The target is a Cro/Cl family transcriptional regulator from Burkholderiales, and the chain shown may be only one domain of it: MLYKKNLYRIDASACPSGNVMNDSIDRAVKHFGSMSAMARHLGLSSYTVIQQWKIAGRVPAEHCPNIERLCGGVVRCEDLNDRVDWAFVRASAQVTS
The binder is an 83-residue minibinder, and its starting sequence is: SVARKYRKLKKALKVIIKYLEKNAESATDKNILKDLKLILKDLEKYTPESISEEILQDQINNFKDEVAQDPKLKRIGEKIMYN
All the structures and rankings here come from computation, not from the bench, so whether any of these designs really binds is unknown.

The first variant carries Q69N, and it is a poorer predicted binder than the template, which at this point is the starting design. Q69 sits on the binder's helix 3, where its side chain packs against the target's R40. With asparagine there, the model no longer settles on a reliable placement, so there are no new contacts to read. Asparagine has the same amide group on a shorter side chain, so lost reach toward R40 is a plausible reason. The template stays as it was.

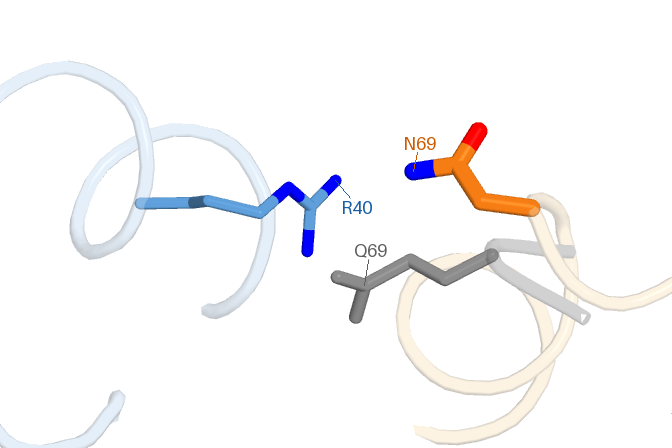
Q69N on the binder, with the variant laid onto the earlier design's pose and the target's R40 drawn; the old side chain is gray, the new one orange and the target blue. Each close-up shows one of several predicted models, with close polar atoms joined by dashes; a bond that most other predictions lack is treated as absent in the text.

Next comes Q59H, also on helix 3, and this mutation is expected to hurt. In the template Q59 makes only slight contact with the target's Y47 and Q51, so there is little to lose directly. The variant's placement is uncertain all the same. Histidine brings a bulkier aromatic ring to the edge of the contact area, which may fit poorly, but the contacts don't settle the matter. Q59 is retained.

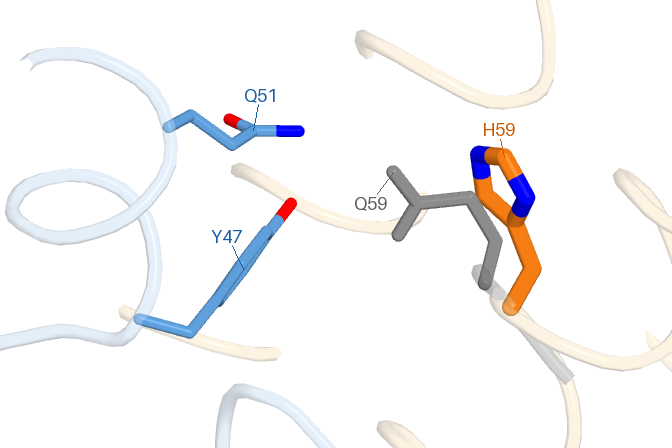
Q59H on the binder, with the target's Y47 and Q51 drawn.

The third variant combines I39D, Q59I and N62H, and it is inferior by the score. I39, on helix 2, packs on the target's Y47 and also reaches it through a backbone hydrogen bond. N62, on helix 3, packs on S36 and Y47, and its side chain hydrogen-bonds to the backbone of M35 and S36. None of this can be traced in the variant, which has no trustworthy pose. Putting a charged aspartate where a greasy side chain met an aromatic ring is a likely problem, but the three mutations came together and their shares can't be separated. None is kept.

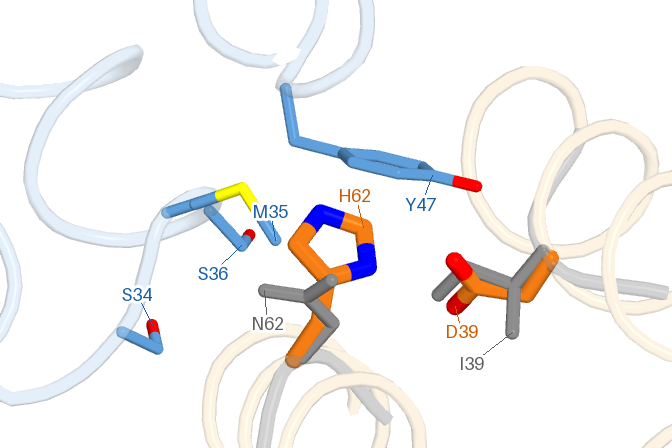
I39D and N62H on the binder, with the variant laid onto the earlier design's pose and the target's S34, M35, S36 and Y47 drawn.

K34N is predicted to be damaging. K34 lies on helix 2, and its side chain hydrogen-bonds to the backbone of the target's S45. The model can't place the asparagine version with confidence. Asparagine can also form hydrogen bonds, but it is much shorter than lysine and may not reach S45 from this position. The template keeps its lysine.

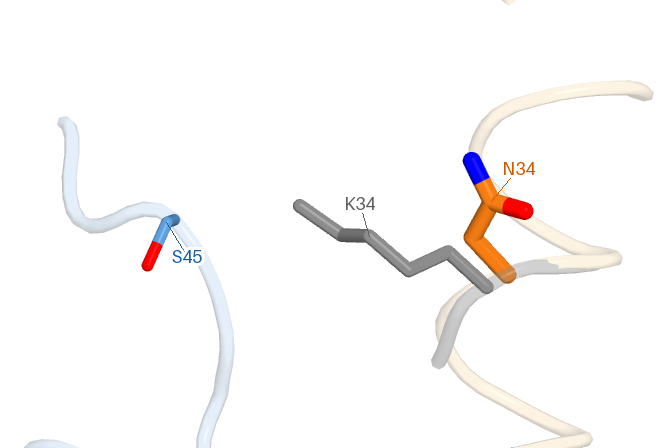
K34N on the binder, with the target's S45 drawn.

D35E, D42E and N62L are tried together, and the result is expected to be a weaker binder. Before the change, D35 only grazes S45, S46 and Y47, D42 hydrogen-bonds to Q51, and N62 makes the bonds and packing already described. Afterward no dependable interface remains to compare. The two acidic swaps keep the charge and add length, while leucine at 62 cannot hydrogen-bond through its side chain at all. That last loss may matter, though this variant can't prove it. All three mutations are dropped.

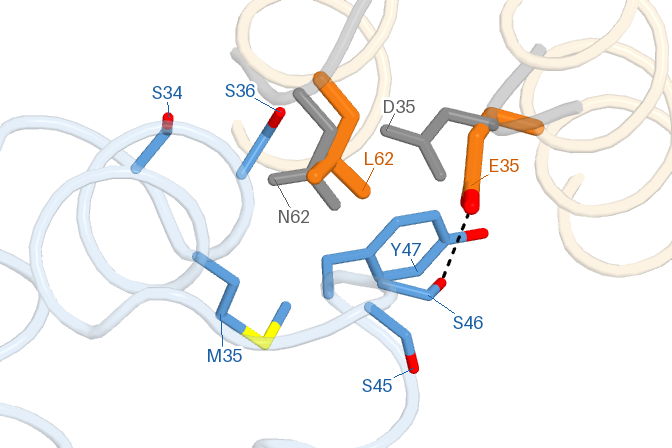
D35E and N62L on the binder, with the target's S34, M35, S36, S45, S46 and Y47 drawn.

T28I, on helix 2, is predicted to be tolerated: the variant ranks about level with the template. Neither the threonine nor the isoleucine has a steady contact with the target, which fits the lack of effect. The mutation is not carried forward on its own.

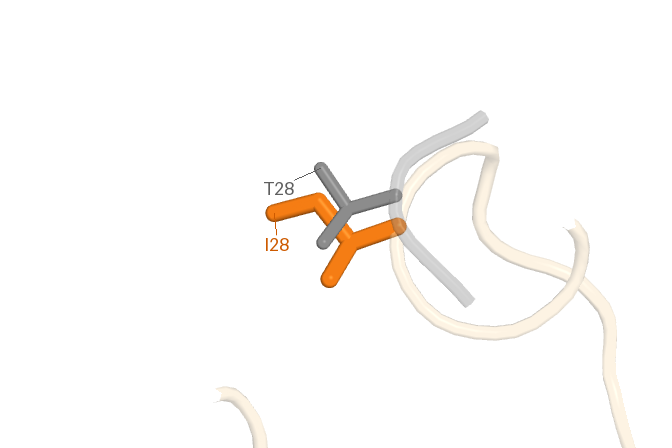
T28I on the binder, with no target residue close enough to be drawn.

The next variant joins T28I, I39M and D70N, and it is a better predicted binder than the template. Residues 28 and 70 touch nothing on the target before or after. M39 keeps both of I39's contacts with Y47, the packing and the backbone hydrogen bond. Around it, D35 now hydrogen-bonds to S46 and packs on Y47, and D42 gains a hydrogen bond to Y47, while D58, N62 and E66 give up some packing on M35 and S36. Methionine is more flexible than isoleucine and may let helix 2 settle better against Y47, but the gain belongs to the set, not to any one member. All three mutations enter the new template.

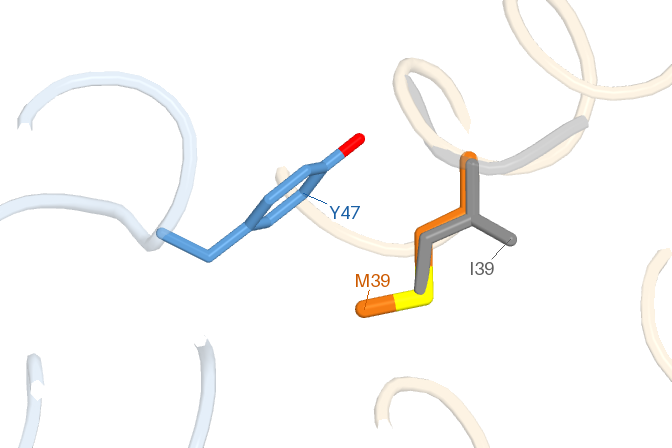
I39M on the binder, with the old binder laid onto the new pose and the target's Y47 drawn.

K34R is expected to help, and by a wide margin. In the current template K34 just brushes the target's S45 and S46, whereas R34 hydrogen-bonds to the backbone of S45. Arginine keeps the positive charge and offers more hydrogen-bonding groups than lysine, which may favor this contact. One extra bond is still a thin explanation for so large a gain. R34 joins the template.

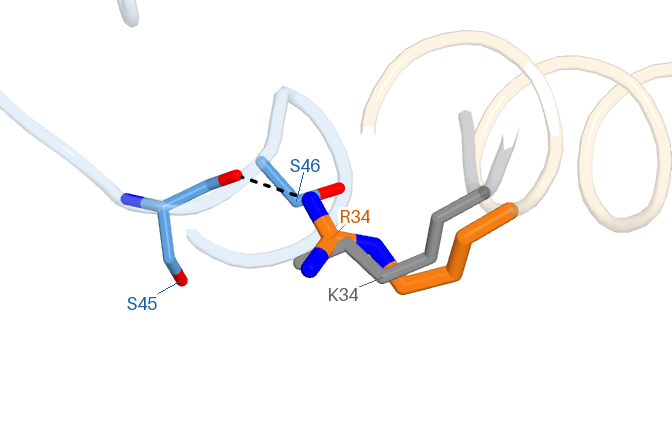
K34R on the binder, with the target's S45 and S46 drawn.

M39F is predicted to be strongly damaging. M39 packs on Y47 and bonds to it through the backbone; with phenylalanine, the modelled pose is no longer reliable. Both side chains are hydrophobic, so greasiness alone doesn't satisfy this site. The rigid aromatic ring may simply not fit where a flexible chain does. M39 stays.

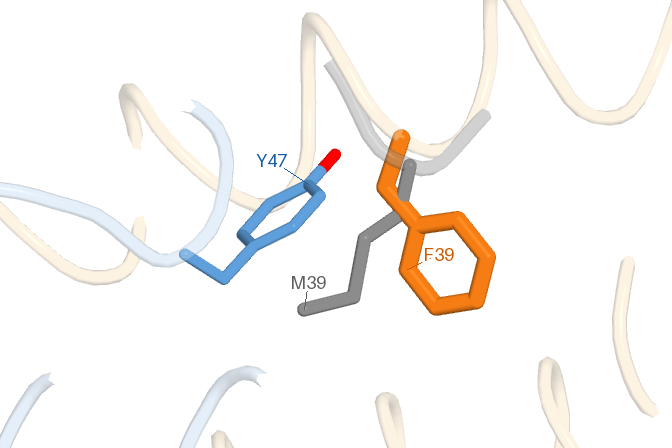
M39F on the binder, with the variant laid onto the earlier design's pose and the target's Y47 drawn.

Q69I leaves the predicted ranking about where it was. I69 packs on the target's R40 just as Q69 does. The side chain's polarity therefore seems to matter little here, and its bulk may be what counts, which also agrees with the poorer showing of the shorter asparagine. With no clear gain, the template keeps Q69.

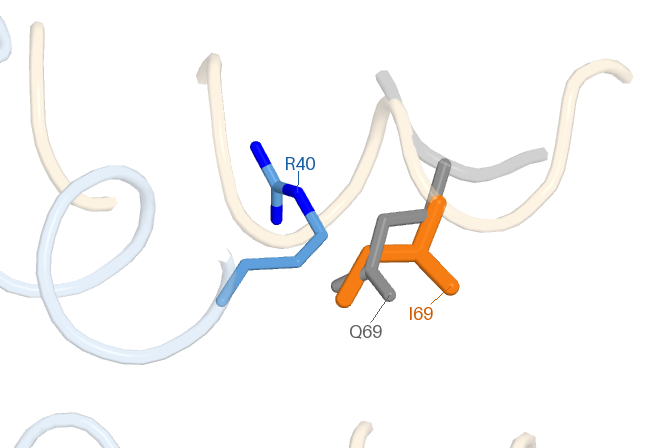
Q69I on the binder, with the target's R40 drawn.

D35E, N62Q and Q69L go in together, and the variant is far inferior by the score. In the template D35 hydrogen-bonds to S46 and packs on Y47, N62 hydrogen-bonds to the backbone of S36 and packs on Y47, and Q69 packs on R40. The variant has no pose firm enough to show what replaces them. Glutamate and glutamine keep the chemistry of the residues they replace but are longer, so those two spots may be tight; the blame can't be divided among the three. All are discarded.

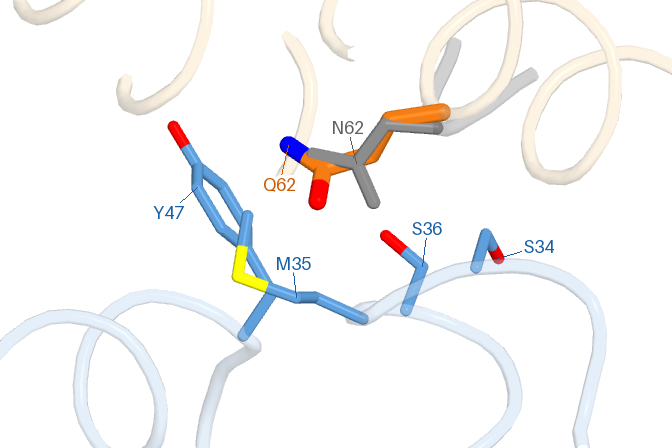
N62Q on the binder, with the target's S34, M35, S36 and Y47 drawn.

D65G is expected to be a much weaker binder. On helix 3, D65 hydrogen-bonds to S34, packs on S34 and A37, and makes a backbone hydrogen bond to R40. G65 merely skims G33 and S34, and the whole binder shifts. D35 picks up a salt bridge with R40 but loses its contacts with S46 and Y47, while R34 loses its bond to S45 and ends up near R40, which carries the same charge. Glycine has no side chain to hold S34, and that probably starts the trouble. D65 remains.

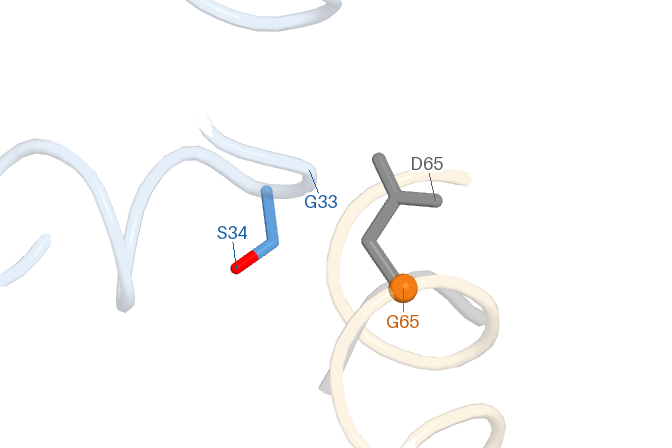
D65G on the binder, with the old binder laid onto the new pose and the target's G33 and S34 drawn.

M39I is predicted to be heavily damaging. I39 still packs on Y47, but the backbone hydrogen bond to it is gone. D35 also loses its bond to S46, and D65 its packing on S34, while N62 gains a bond to the backbone of M35. Isoleucine is branched and stiffer than methionine, which may disturb the fit. It did make both Y47 contacts in the starting design, so the preference for methionine may depend on the surrounding mutations. M39 is kept.

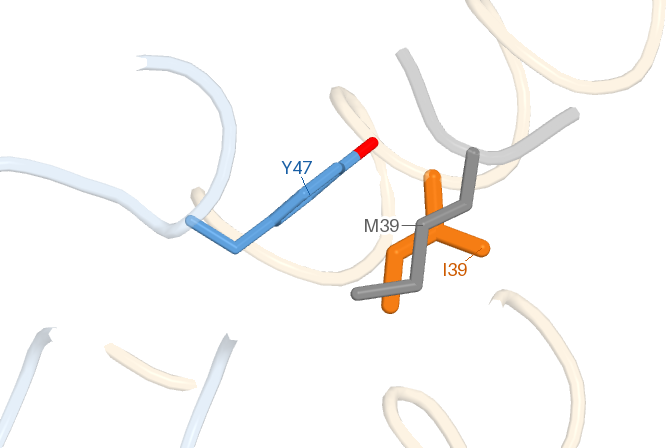
M39I on the binder, with the target's Y47 drawn.

D35F, on helix 2, is a far poorer predicted binder. D35's hydrogen bond to S46 and its packing on Y47 give way to a variant without a credible placement. Phenylalanine could in principle pack on an aromatic residue, but its side chain can't hydrogen-bond to a serine, and that is the likelier cost. The template holds on to D35.

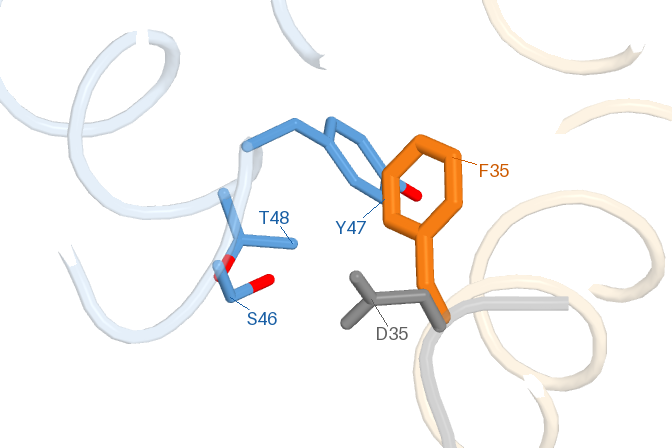
D35F on the binder, with the variant laid onto the earlier design's pose and the target's S46, Y47 and T48 drawn.

R34M is predicted to be tolerated, with a ranking close to the template's. M34 has no steady contact with the target, so R34's hydrogen bond to the backbone of S45 disappears. N31, one turn earlier on helix 2, now makes a bond to that same backbone, which may compensate. A positive charge at 34 is therefore not strictly required. R34 stays in the template.

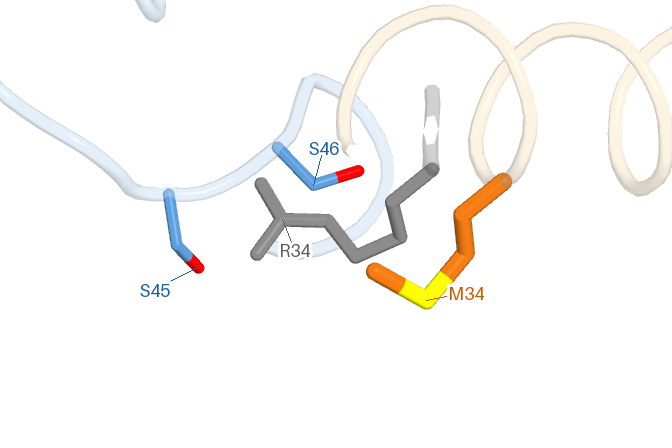
R34M on the binder, with the target's S45 and S46 drawn.

D35Q, E66V and Q69G are combined next, and together they are expected to hurt badly. The template's D35 holds S46 and Y47, E66 on helix 3 hydrogen-bonds to S36, and Q69 packs on R40. No confident arrangement survives the change. Valine can't replace E66's hydrogen bond, and glycine removes the side chain at 69, so several contacts could fail at once. Which one matters most is unknown, and none of the three is adopted.

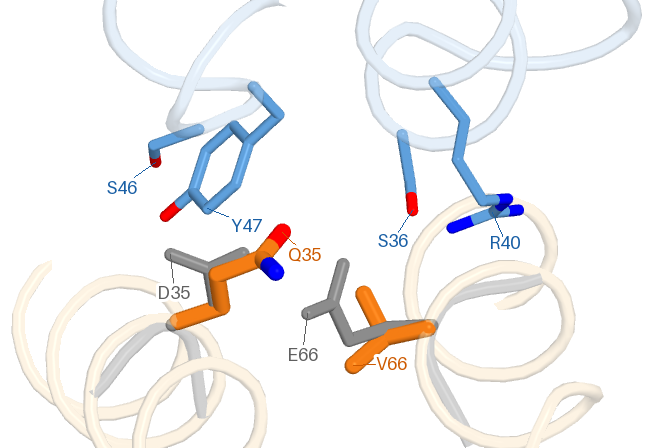
D35Q and E66V on the binder, with the variant laid onto the earlier design's pose and the target's S36, R40, S46 and Y47 drawn.

D35N is superior by the score. N35 keeps the hydrogen bond to S46 and the packing on Y47, and adds packing on S46 and a hydrogen bond to the backbone of S45. Nearby, N31 also bonds to the backbone of S45, R34 switches from that backbone to the S45 side chain, and L38 gains a backbone hydrogen bond to Y47. Asparagine is about the size of aspartate but uncharged, and its amide can both donate and accept hydrogen bonds, which may suit this serine-rich stretch. N35 enters the template.

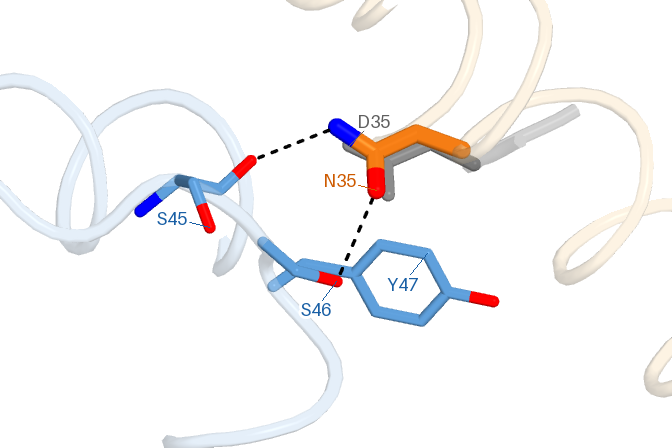
D35N on the binder, with the target's S45, S46 and Y47 drawn.

N31I, M39Y and D42V arrive as a group, and the variant is predicted to be far worse than the template. N31 bonds to the backbone of S45, M39 makes its two contacts with Y47, and D42 hydrogen-bonds to both Y47 and Q51. With all three replaced, the pose can't be trusted. Isoleucine and valine can't supply the side-chain hydrogen bonds of N31 and D42, a likely part of the loss, though the mutations aren't tested apart. The template is unchanged.

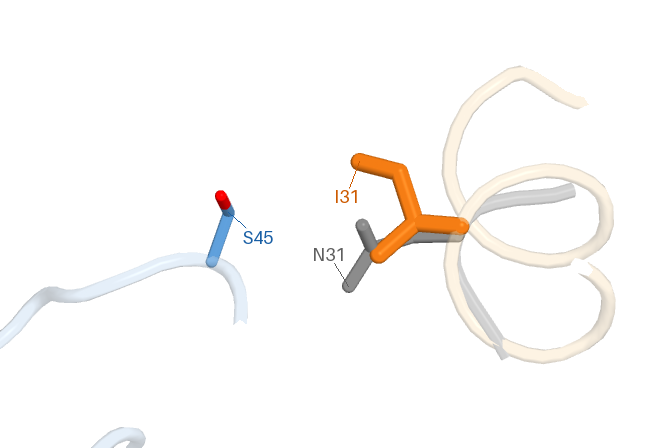
N31I on the binder, with the variant laid onto the earlier design's pose and the target's S45 drawn.

M39R is also expected to be a much weaker binder. M39's packing on Y47 and its backbone bond there are replaced by an uncertain placement. Arginine is long and flexible like methionine, but it is charged, and that charge may be costly in a spot that otherwise holds a hydrophobic side chain. M39 is retained.

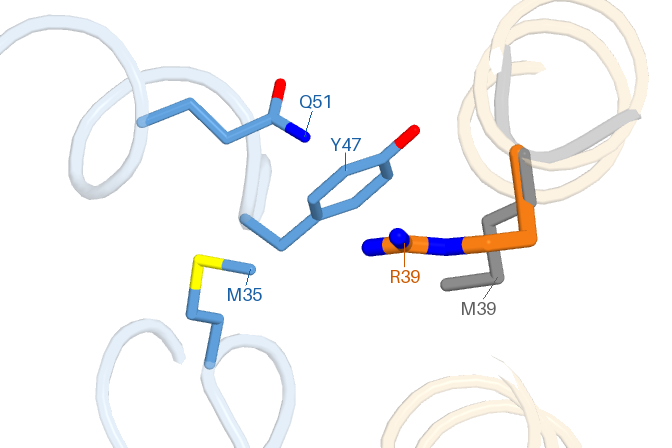
M39R on the binder, with the variant laid onto the earlier design's pose and the target's M35, Y47 and Q51 drawn.

The best design is therefore the template that carries T28I, K34R, D35N, I39M and D70N, and it is predicted to be far better than the starting design: SVARKYRKLKKALKVIIKYLEKNAESAIDKNILRNLKLMLKDLEKYTPESISEEILQDQINNFKDEVAQNPKLKRIGEKIMYN

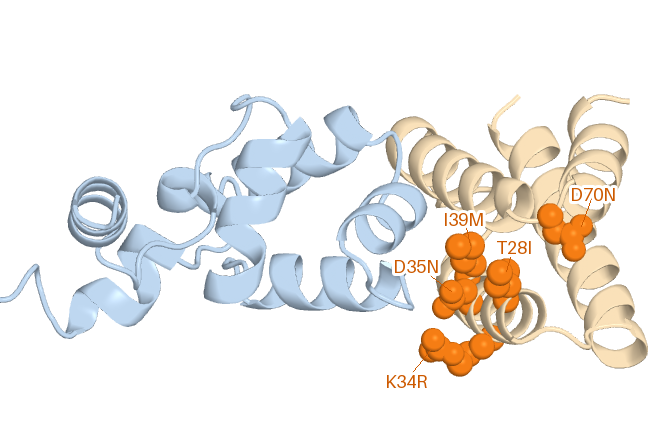
The whole final complex, with the target in pale blue, the binder in pale orange and the side chains that differ from the start shown as orange spheres.

The predictions favor a binder that lays two helices against this target. Helix 2 covers the stretch from S45 to Q51. Position 39 wants methionine against Y47: phenylalanine, isoleucine and arginine each do far worse there in the later template. Position 35 wants a short polar side chain that can bond to S46, with asparagine ahead of aspartate and phenylalanine to be avoided; the longer glutamate and glutamine appear only in losing groups. Position 34 accepts arginine or methionine, while asparagine fares poorly in the starting design. N31 and D42 supply hydrogen bonds to S45, Y47 and Q51, and are best left polar, although their replacements were only tried together.

Helix 3 covers the stretch from S34 to R40. D65 should keep its side chain, since glycine there is predicted to cost a great deal. Position 69 needs enough bulk to pack on R40, which glutamine and isoleucine provide and asparagine apparently does not. N62 and E66 bond to S36 and look worth keeping, but every change to them came alongside others, so that advice is tentative. Positions 28 and 70 touch nothing on the target, and T28I alone makes little difference, so they are poor places to look for new contacts.